Interviewer: The target is a DUF3368 domain-containing protein from Cyanophyceae.

Target sequence: METGGSHGLSVECGNCYSKPRTPYYQGLSLPSLPLLSVNQPLISFLKIGRFDLLEAVAKPLACTDFVRVEVNRPREELDNALARGGITEIPLTDPQQLLEVEKLYEKGLGRGEASSIVLAQQQGYELILDDKKARKLAAARNISLYSTSDIIIQNIKMGQLTLAEADSFITVWQSMGEFPVSCKTFRDLLS

Starting minibinder: MNMSPGERRRAIREAAFSMAEQYKRDGAKDLKLIKRILESYLIRMFGASEEEVERNVKKALKRLR

In silico complex, binder last:
């Protein structure tokens, strides 16, 4: 089981602070910030048997321990991804983080969503999140957001999916009563 | 992985006490909320049984008084 901080961005010198520090993408000189996924995007990719599509786009991929324990089915593929390092579980252990999680939970979010928003806001992580209410709360906290649709589109652009395969996922999800995307064809999102 | 039963019991107790002491230092006053947080924490981090949770959370909450 998963079971282990960033450089921090702020530098308090006059010259350094006047240029916002962004991660360098020229190698391994700066840590990559994980993309957090909440329950529903993980479940959506697990239900179609294509967790690999999430791993292909979100590197490094992570979820909170609240999210991990709430994902019960299908579980084998998630456990395999954890074991091979395709997704990292980040436990929330700080008392103040946990207070904020409960405050958001009392506002009507699931604890998986609440924990992900608290961690993303605190650490500057980006978040994969589909629920409209939760997206509004996260956006109000200036969290950068991606959706299940964004992940699918990126996989099409990377050549990991054809449009026909991607459109077939919509039918599969709907047959399970799931609506992780609003489009009827991903063609509408490619232009 | 290889935590003896005694080491595990100590770790559970210390985790509950340490977190309760931090809430006390921070001035947190909502004991029902803190109780829920401590219970969840022991289950998530240690797989604690209902008995372990009840015993250790009860003791930890006394430190908040």
């Amino acid at each position: 089981m998963e079971t282990g901080g960033s450089h921090g961005l702020s530098v308090e010198c006059g010259n350094c602070y006047s240029k916002p520090r962004t991660p360098y993408y020229q190698g391994l000189s700066l840590p990559s910030l994980p993309l957090l996924s909440v329950n529903q995007p993980l479940i959506s990719f697990l239900k179609i048997g294509r967790f690999d599509l999430l791993e292909a786009v979100a590197k490094p991929l992570a979820c909170t321990d609240f999210v991990r324990v709430e994902v019960n089915r299908p579980r084998e593929e998630l456990d395999n991804a954890l074991a091979r390092g395709g997704i990292t579980e980040i436990p929330l252990t700080d008392p103040q983080q946990l207070l904020e999680v409960e405050k958001l939970y009392e506002k009507g979010l699931g604890r998986g969503e609440a924990s992900s928003i608290v961690l993303a806001q605190q650490q500057g992580y980006e978040l994969i999140l589909d629920d409209k209410k939760a997206r509004k709360l996260a956006a109000a906290r200036n969290i950068s957001l991606y959706s299940t649709s964004d992940i699918i589109i990126q996989n099409i652009k990377m050549g990991q999916l054809t449009l026909a395969e991607a459109d077939s996922f919509i039918t599969v999800w709907q047959s399970m009563g799931e609506f992780p995307v609003s489009c009827k064809t991903f063609r509408d999102l490619l232009s | 992985m290889n935590m003896s039963p005694g080491e595990r019991r100590r770790a559970i107790r210390e985790a509950a006490f340490s977190m309760a002491e931090q809430y006390k230092r921070d001035g947190a006053k909502d004991l029902k909320l803190i109780k829920r947080i401590l219970e969840s924490y022991l289950i998530r981090m240690f797989g604690a049984s209902e008995e372990e949770v009840e015993r250790n959370v009860k003791k930890a909450l006394k430190r908040l008084r």

Designer: Every structure and binding effect here is a computational prediction, not a measurement.

Interviewer: What happens with Tyr23→Asp in the binder's first helix?

Designer: Tyr23 rests against target Pro95 and Leu99 and hydrogen-bonds to the Pro95 backbone. The substitution is strongly disfavored by the calculation, which finds no reliable binding arrangement. A short, charged side chain probably suits this nonpolar patch poorly.

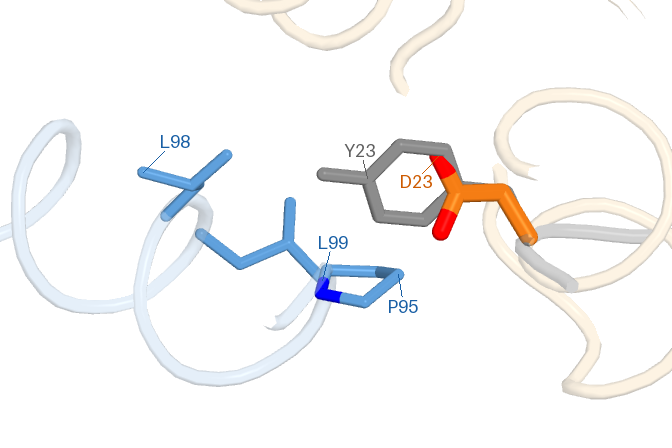
Tyr23→Asp laid onto the parent's pose near target Pro95, Leu98 and Leu99, with the old side chain gray, the new one orange and target residues blue. Here and below, any dashes link polar atoms that lie close in one sampled model; only those that persist from model to model count as bonds in the text.

Interviewer: And Met45→Gln, in the second helix?

Designer: Met45 lies against target Pro91 and Thr93. Predicted affinity is higher, so this becomes the parent. Gln45 trades those contacts for a hydrogen bond to target Asp65, which methionine cannot donate and which may explain the gain.

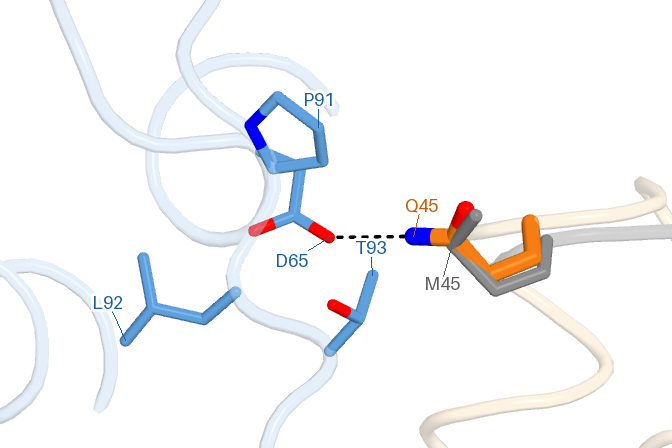
Met45→Gln with target Asp65, Pro91, Leu92 and Thr93.

Interviewer: How about Arg36→Lys with Arg44→Gln?

Designer: Arg36 forms salt bridges with target Glu102 and Glu106. Arg44 lies along target Asp65, Phe66 and Val69, pairs with Asp65's charge, and hydrogen-bonds to the Leu92 backbone. The design underperforms badly in silico, with no dependable pose. Losing Arg44's charge is a plausible cause, but the substitutions can't be separated.

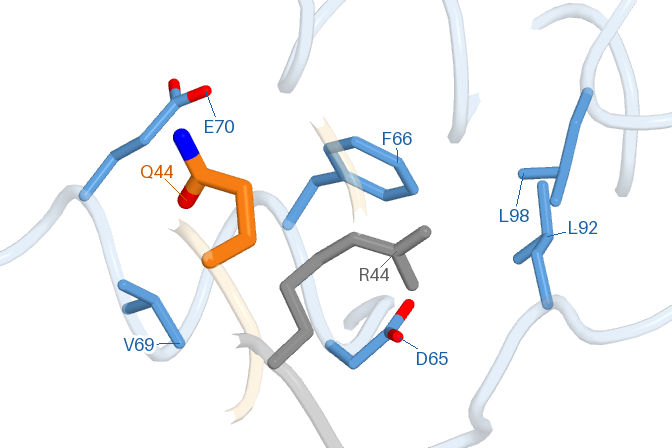
Arg44→Gln with target Asp65, Phe66, Val69, Glu70, Leu92 and Leu98.

Interviewer: What about Arg44→Lys with Gln45→Lys?

Designer: Both original residues engage target Asp65. Predicted affinity is far lower, and again no trustworthy complex emerges. Lysine keeps the charge at 44, so charge there isn't sufficient. Adjacent lysines might crowd each other, though there are no contacts to check.

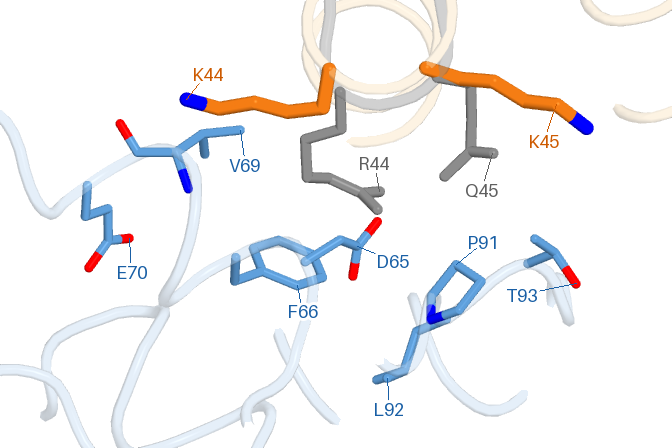
Arg44→Lys and Gln45→Lys laid onto the parent's pose near target Asp65, Phe66 and Val69.

Interviewer: And Asp26→Glu with Arg44→Ala?

Designer: Asp26 only grazes target Gln96, while Arg44 holds the Asp65 site. This design is predicted to bind much more weakly, and in a different pose. Ala44 now meets target Pro95 and Leu98, and Glu26 makes a backbone hydrogen bond with target Asn72. Removing the long arginine may release an anchor.

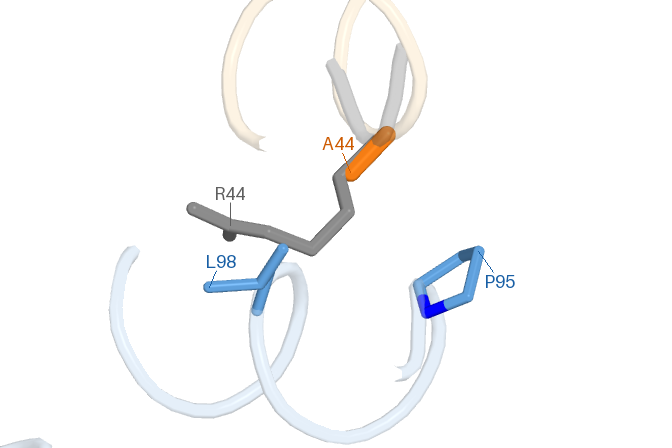
Arg44→Ala near target Pro95 and Leu98, with the old binder laid onto the new pose.

Interviewer: What do Phe17→Ile and Asp26→Leu do?

Designer: Phe17 has no consistent target contact, and Asp26 has just that brush with Gln96. The pair outperforms the parent in silico and is carried forward. Ile17 also makes no lasting contact, while Leu26 settles against target Gln96. Added nonpolar contact could help, although neither substitution is isolated.

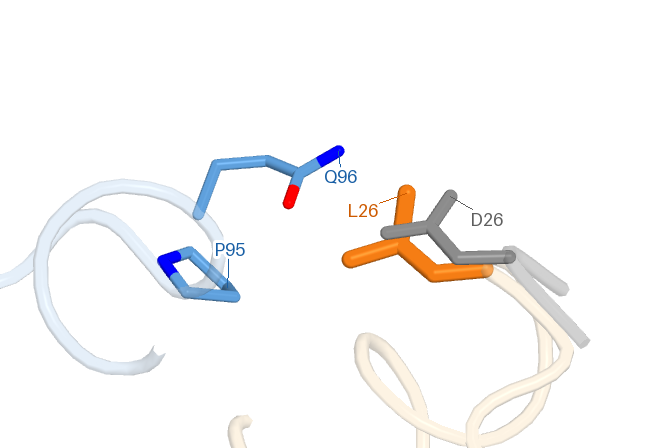
Asp26→Leu with target Pro95 and Gln96.

Interviewer: How does Tyr23→Leu with Leu33→Arg fare?

Designer: Tyr23 covers target Pro95 and Leu99, and Leu33 touches target Leu99 and Glu102. The calculation favors this design, making it the new parent. Leu23 keeps both nonpolar contacts without the hydrogen bond, and Leu26 now reaches them too. Arg33 lies against Glu102 and forms a salt bridge with target Glu106. Closer nonpolar fit and the added charge pair may both contribute, despite binder Asp30 now sitting near Glu106.

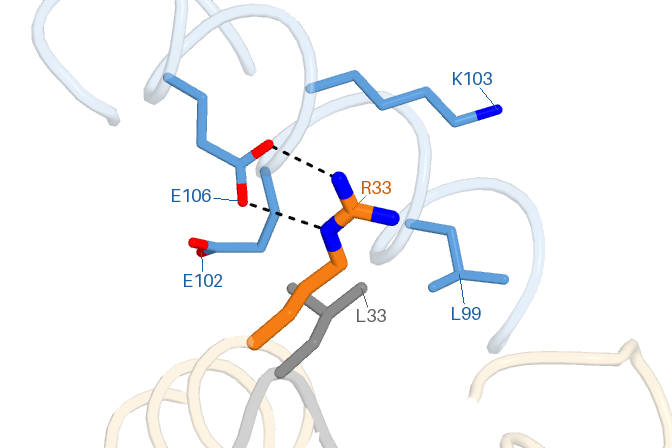
Leu33→Arg with target Leu99, Glu102, Lys103 and Glu106.

Interviewer: What comes of Leu26→Met with Arg44→Lys?

Designer: Leu26 touches target Pro95, Gln96 and Leu99, and Arg44 still holds the Asp65 site. Predicted affinity is about the same, so the parent stays. Met26 loses Leu99 and binder Gln45 loses its hydrogen bond, but Lys44 reproduces arginine's contacts. Lysine can apparently serve here, which suggests the earlier double-lysine result involves Lys45 or that parent's other residues.

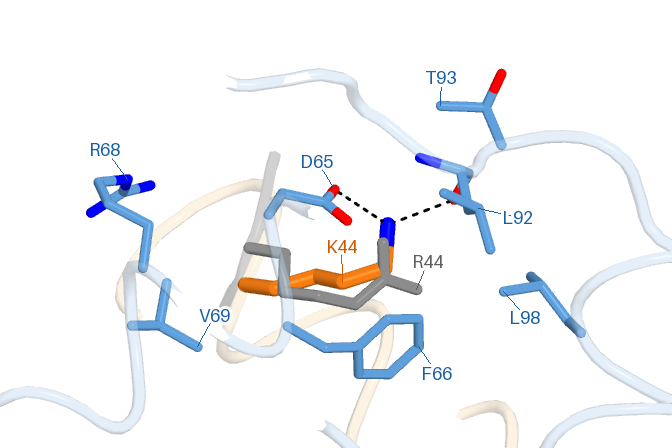
Arg44→Lys with target Asp65, Phe66, Val69 and Leu92.

Interviewer: And Ala28→Ile with Ile37→Asn?

Designer: Ala28, in the binder's loop, just brushes target Leu99, while Ile37 nestles against target Leu98, Leu99 and Glu102. The calculation heavily disfavors the pair. Asn37 hydrogen-bonds to Glu102 but leaves both leucines. Ile28 contacts Leu99, while binder Leu23 and Leu26 lose it. The nonpolar cluster seems disrupted, by polarity at 37, bulk at 28, or both.

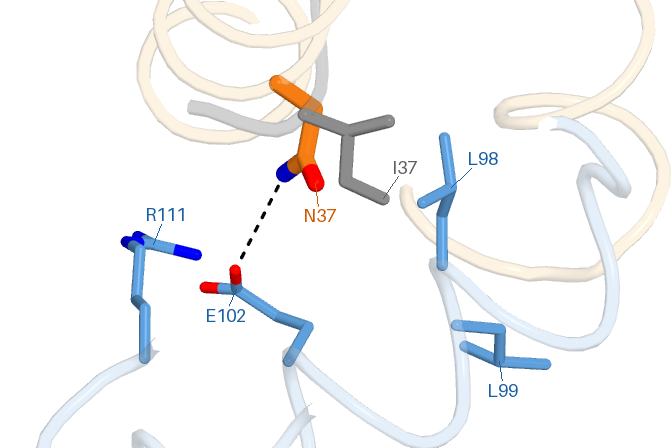
Ile37→Asn with target Leu98, Leu99, Glu102 and Arg111.

Interviewer: What about Leu23→Ile with Arg44→Gln?

Designer: Leu23 sits on target Pro95 and Leu99, and Arg44 binds target Asp65 and the Leu92 backbone. The design is predicted to bind more weakly. Ile23 hardly reaches Pro95 and misses Leu99. Gln44 still lies along target Asp65, Phe66 and Val69, but without the salt bridge or backbone hydrogen bond. Either loss could matter.

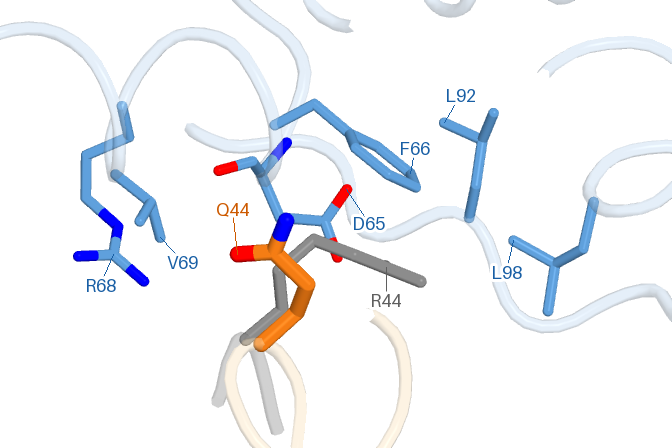
Arg44→Gln with target Asp65, Phe66, Val69 and Leu92.

Interviewer: How about Leu23→Val with Ile37→Thr?

Designer: Both original residues touch target Leu99, with Leu23 also on Pro95 and Ile37 on Leu98 and Glu102. The pair underperforms in silico. Val23 keeps its partners, Thr37 retains only Leu98, and binder Gln45 loses its hydrogen bond. Smaller side chains, one of them polar, probably cover this patch less well.

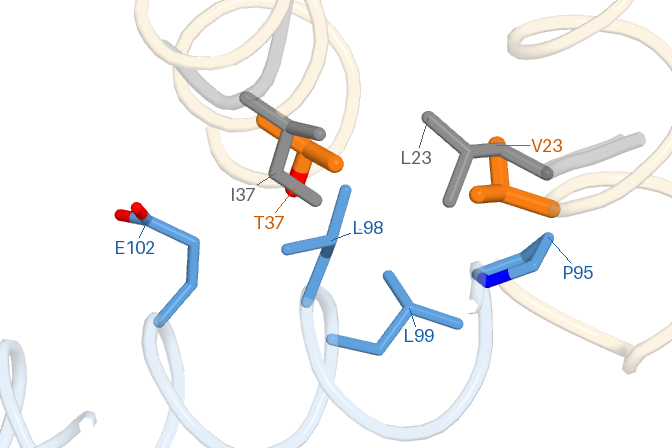
Leu23→Val and Ile37→Thr with target Pro95, Leu98, Leu99 and Glu102.

Interviewer: And Gln22→Lys with Arg36→Gln?

Designer: Gln22 touches target Pro95. Arg36 bridges target Glu102 and Glu106 but sits near the target's positive Arg111. The calculation has no clear preference, and the parent is retained. Lys22 still touches Pro95, while Gln36 gives up both salt bridges and hydrogen-bonds to Arg111. Turning a repulsion into a bond may offset the loss.

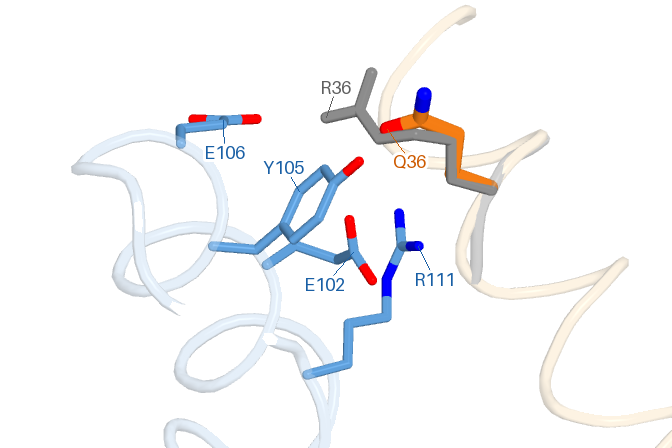
Arg36→Gln with target Glu102, Tyr105, Glu106 and Arg111.

Interviewer: What happens with Arg33→Tyr and Arg36→Phe?

Designer: These arginines supply the salt bridges to target Glu102 and Glu106. Predicted affinity is lower. Tyr33 lies against both glutamates and hydrogen-bonds to Glu106, while Phe36 only skims target Arg111. The acidic pair is left without salt bridges from either position, which likely accounts for the drop.

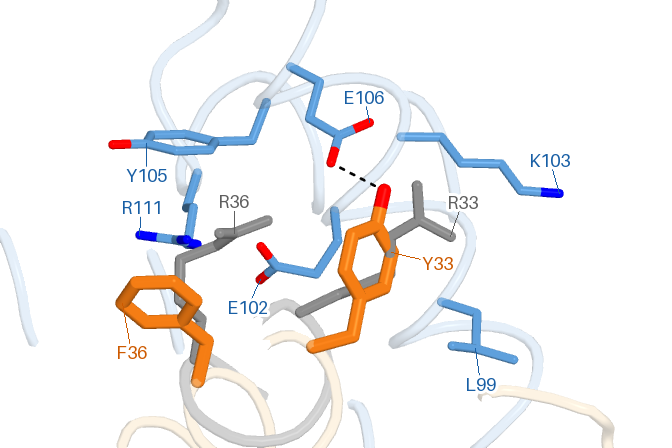
Arg33→Tyr and Arg36→Phe with target Glu102, Glu106 and Arg111.

Interviewer: And Arg33→Lys with Ile37→Val?

Designer: Arg33 meets target Glu102 and Glu106, and Ile37 meets target Leu98, Leu99 and Glu102. The design performs on a par with the parent in silico and isn't adopted. Lys33 preserves the salt bridge, and Val37 loses only Leu99. Valine resembles threonine in shape, so staying nonpolar may matter at 37, though their accompanying substitutions differ.

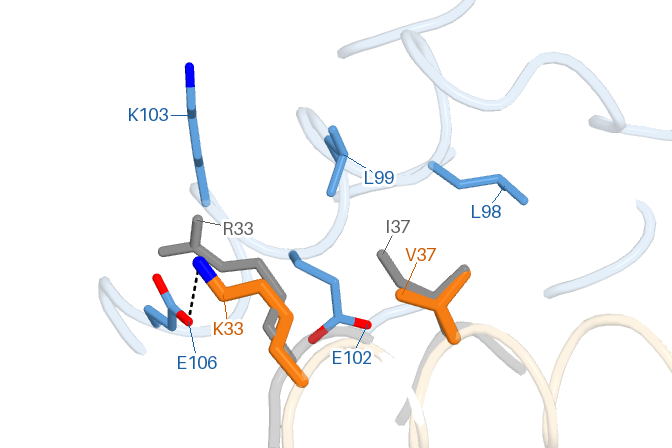
Arg33→Lys and Ile37→Val with target Leu98, Leu99, Glu102 and Glu106.

Interviewer: What does Arg44→Tyr do?

Designer: Arg44 spans target Asp65, Phe66, Val69 and the Leu92 backbone. The substitution is disfavored by the calculation. Tyr44 keeps Phe66 and Val69 and hydrogen-bonds to target Glu70, but loses Asp65 and Leu92. As a lone substitution, it is the clearest sign that this site prefers a long, positive side chain.

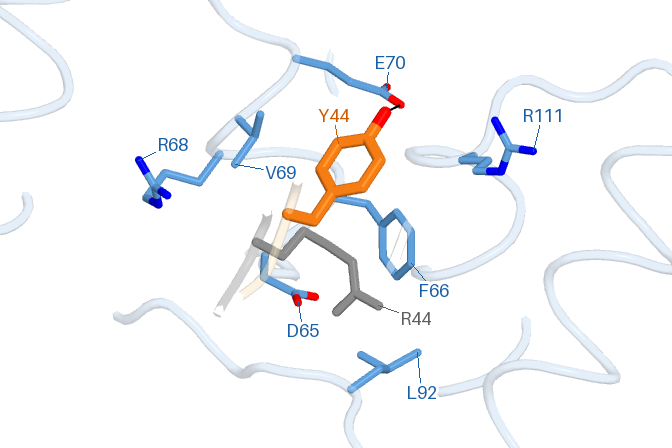
Arg44→Tyr with target Asp65, Phe66, Val69, Glu70 and Leu92.

Interviewer: How about Leu26→Arg?

Designer: Leu26 leans on target Pro95, Gln96 and Leu99. Predicted affinity is essentially unchanged, so leucine stays. Arg26 makes only glancing contact with those three and target Asp94. The contacts don't explain why that costs so little, but the position seems tolerant.

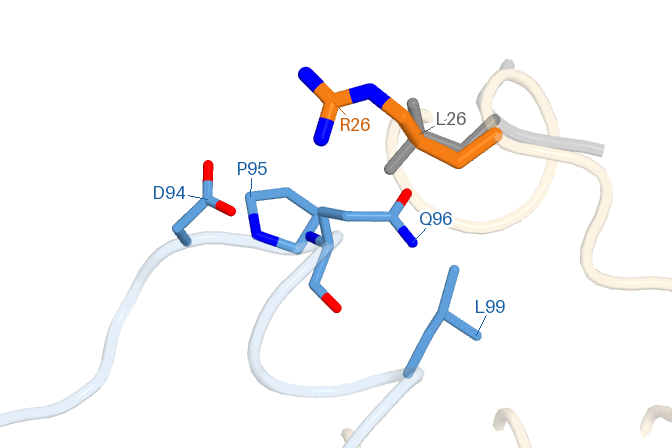
Leu26→Arg with target Asp94, Pro95, Gln96 and Leu99.

Interviewer: And Arg33→Lys by itself?

Designer: Arg33 rests on target Glu102 and pairs with Glu106. The design is predicted to bind about as tightly as the parent, which stays. Lys33 makes the same contacts, suggesting that either positive side chain will do.

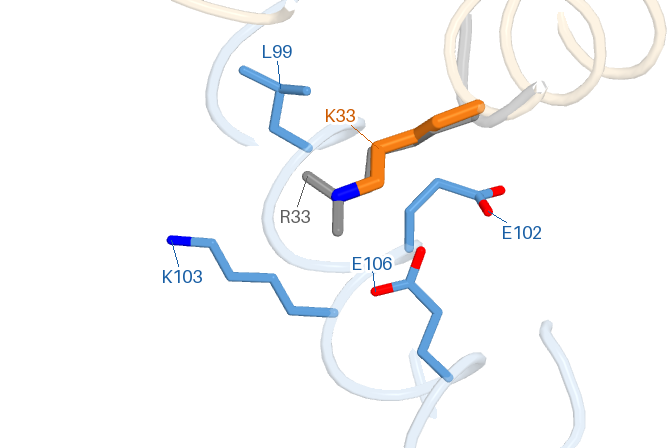
Arg33→Lys with target Leu99, Glu102, Lys103 and Glu106.

Interviewer: Which design comes out best overall?

Designer: The one carrying Phe17→Ile, Tyr23→Leu, Asp26→Leu, Leu33→Arg and Met45→Gln. Its interface is confidently modelled, and it is predicted to bind much more tightly than the start.

Final sequence: MNMSPGERRRAIREAAISMAEQLKRLGAKDLKRIKRILESYLIRQFGASEEEVERNVKKALKRLR

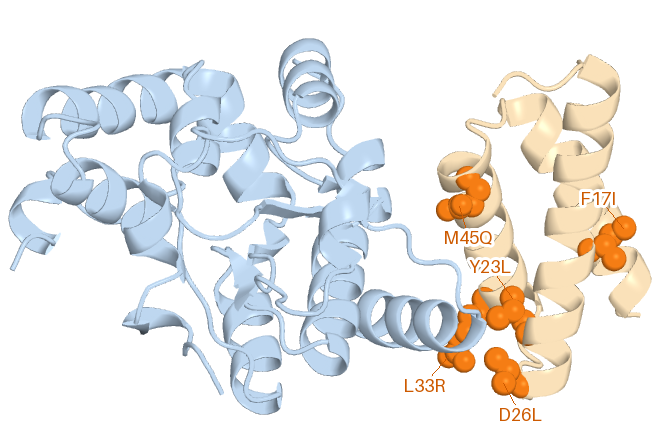
The final complex, with the target pale blue, the binder pale orange and side chains that differ from the start as orange spheres.

Interviewer: What does this target want from a binder?

Designer: The predictions favor nonpolar cover for target Pro95, Leu98 and Leu99, supplied by binder Met19, Leu23, Leu26 and Ile37. Position 37 accepts valine, and 26 accepts methionine or arginine.

They also favor positive charge at two flanking sites. Binder position 44 needs arginine, or lysine in a suitable setting, to reach target Asp65 and the Leu92 backbone, with glutamine preferred to methionine at 45. Target Glu102 and Glu106 suit arginine or lysine at binder position 33, while 36 can be arginine or glutamine.

The calculations argue against aspartate at binder position 23 and an uncharged residue at 44. With less certainty, because the substitutions come in pairs, they also argue against polar residues at 37, lysines at both 44 and 45, and aromatics replacing both charges at 33 and 36.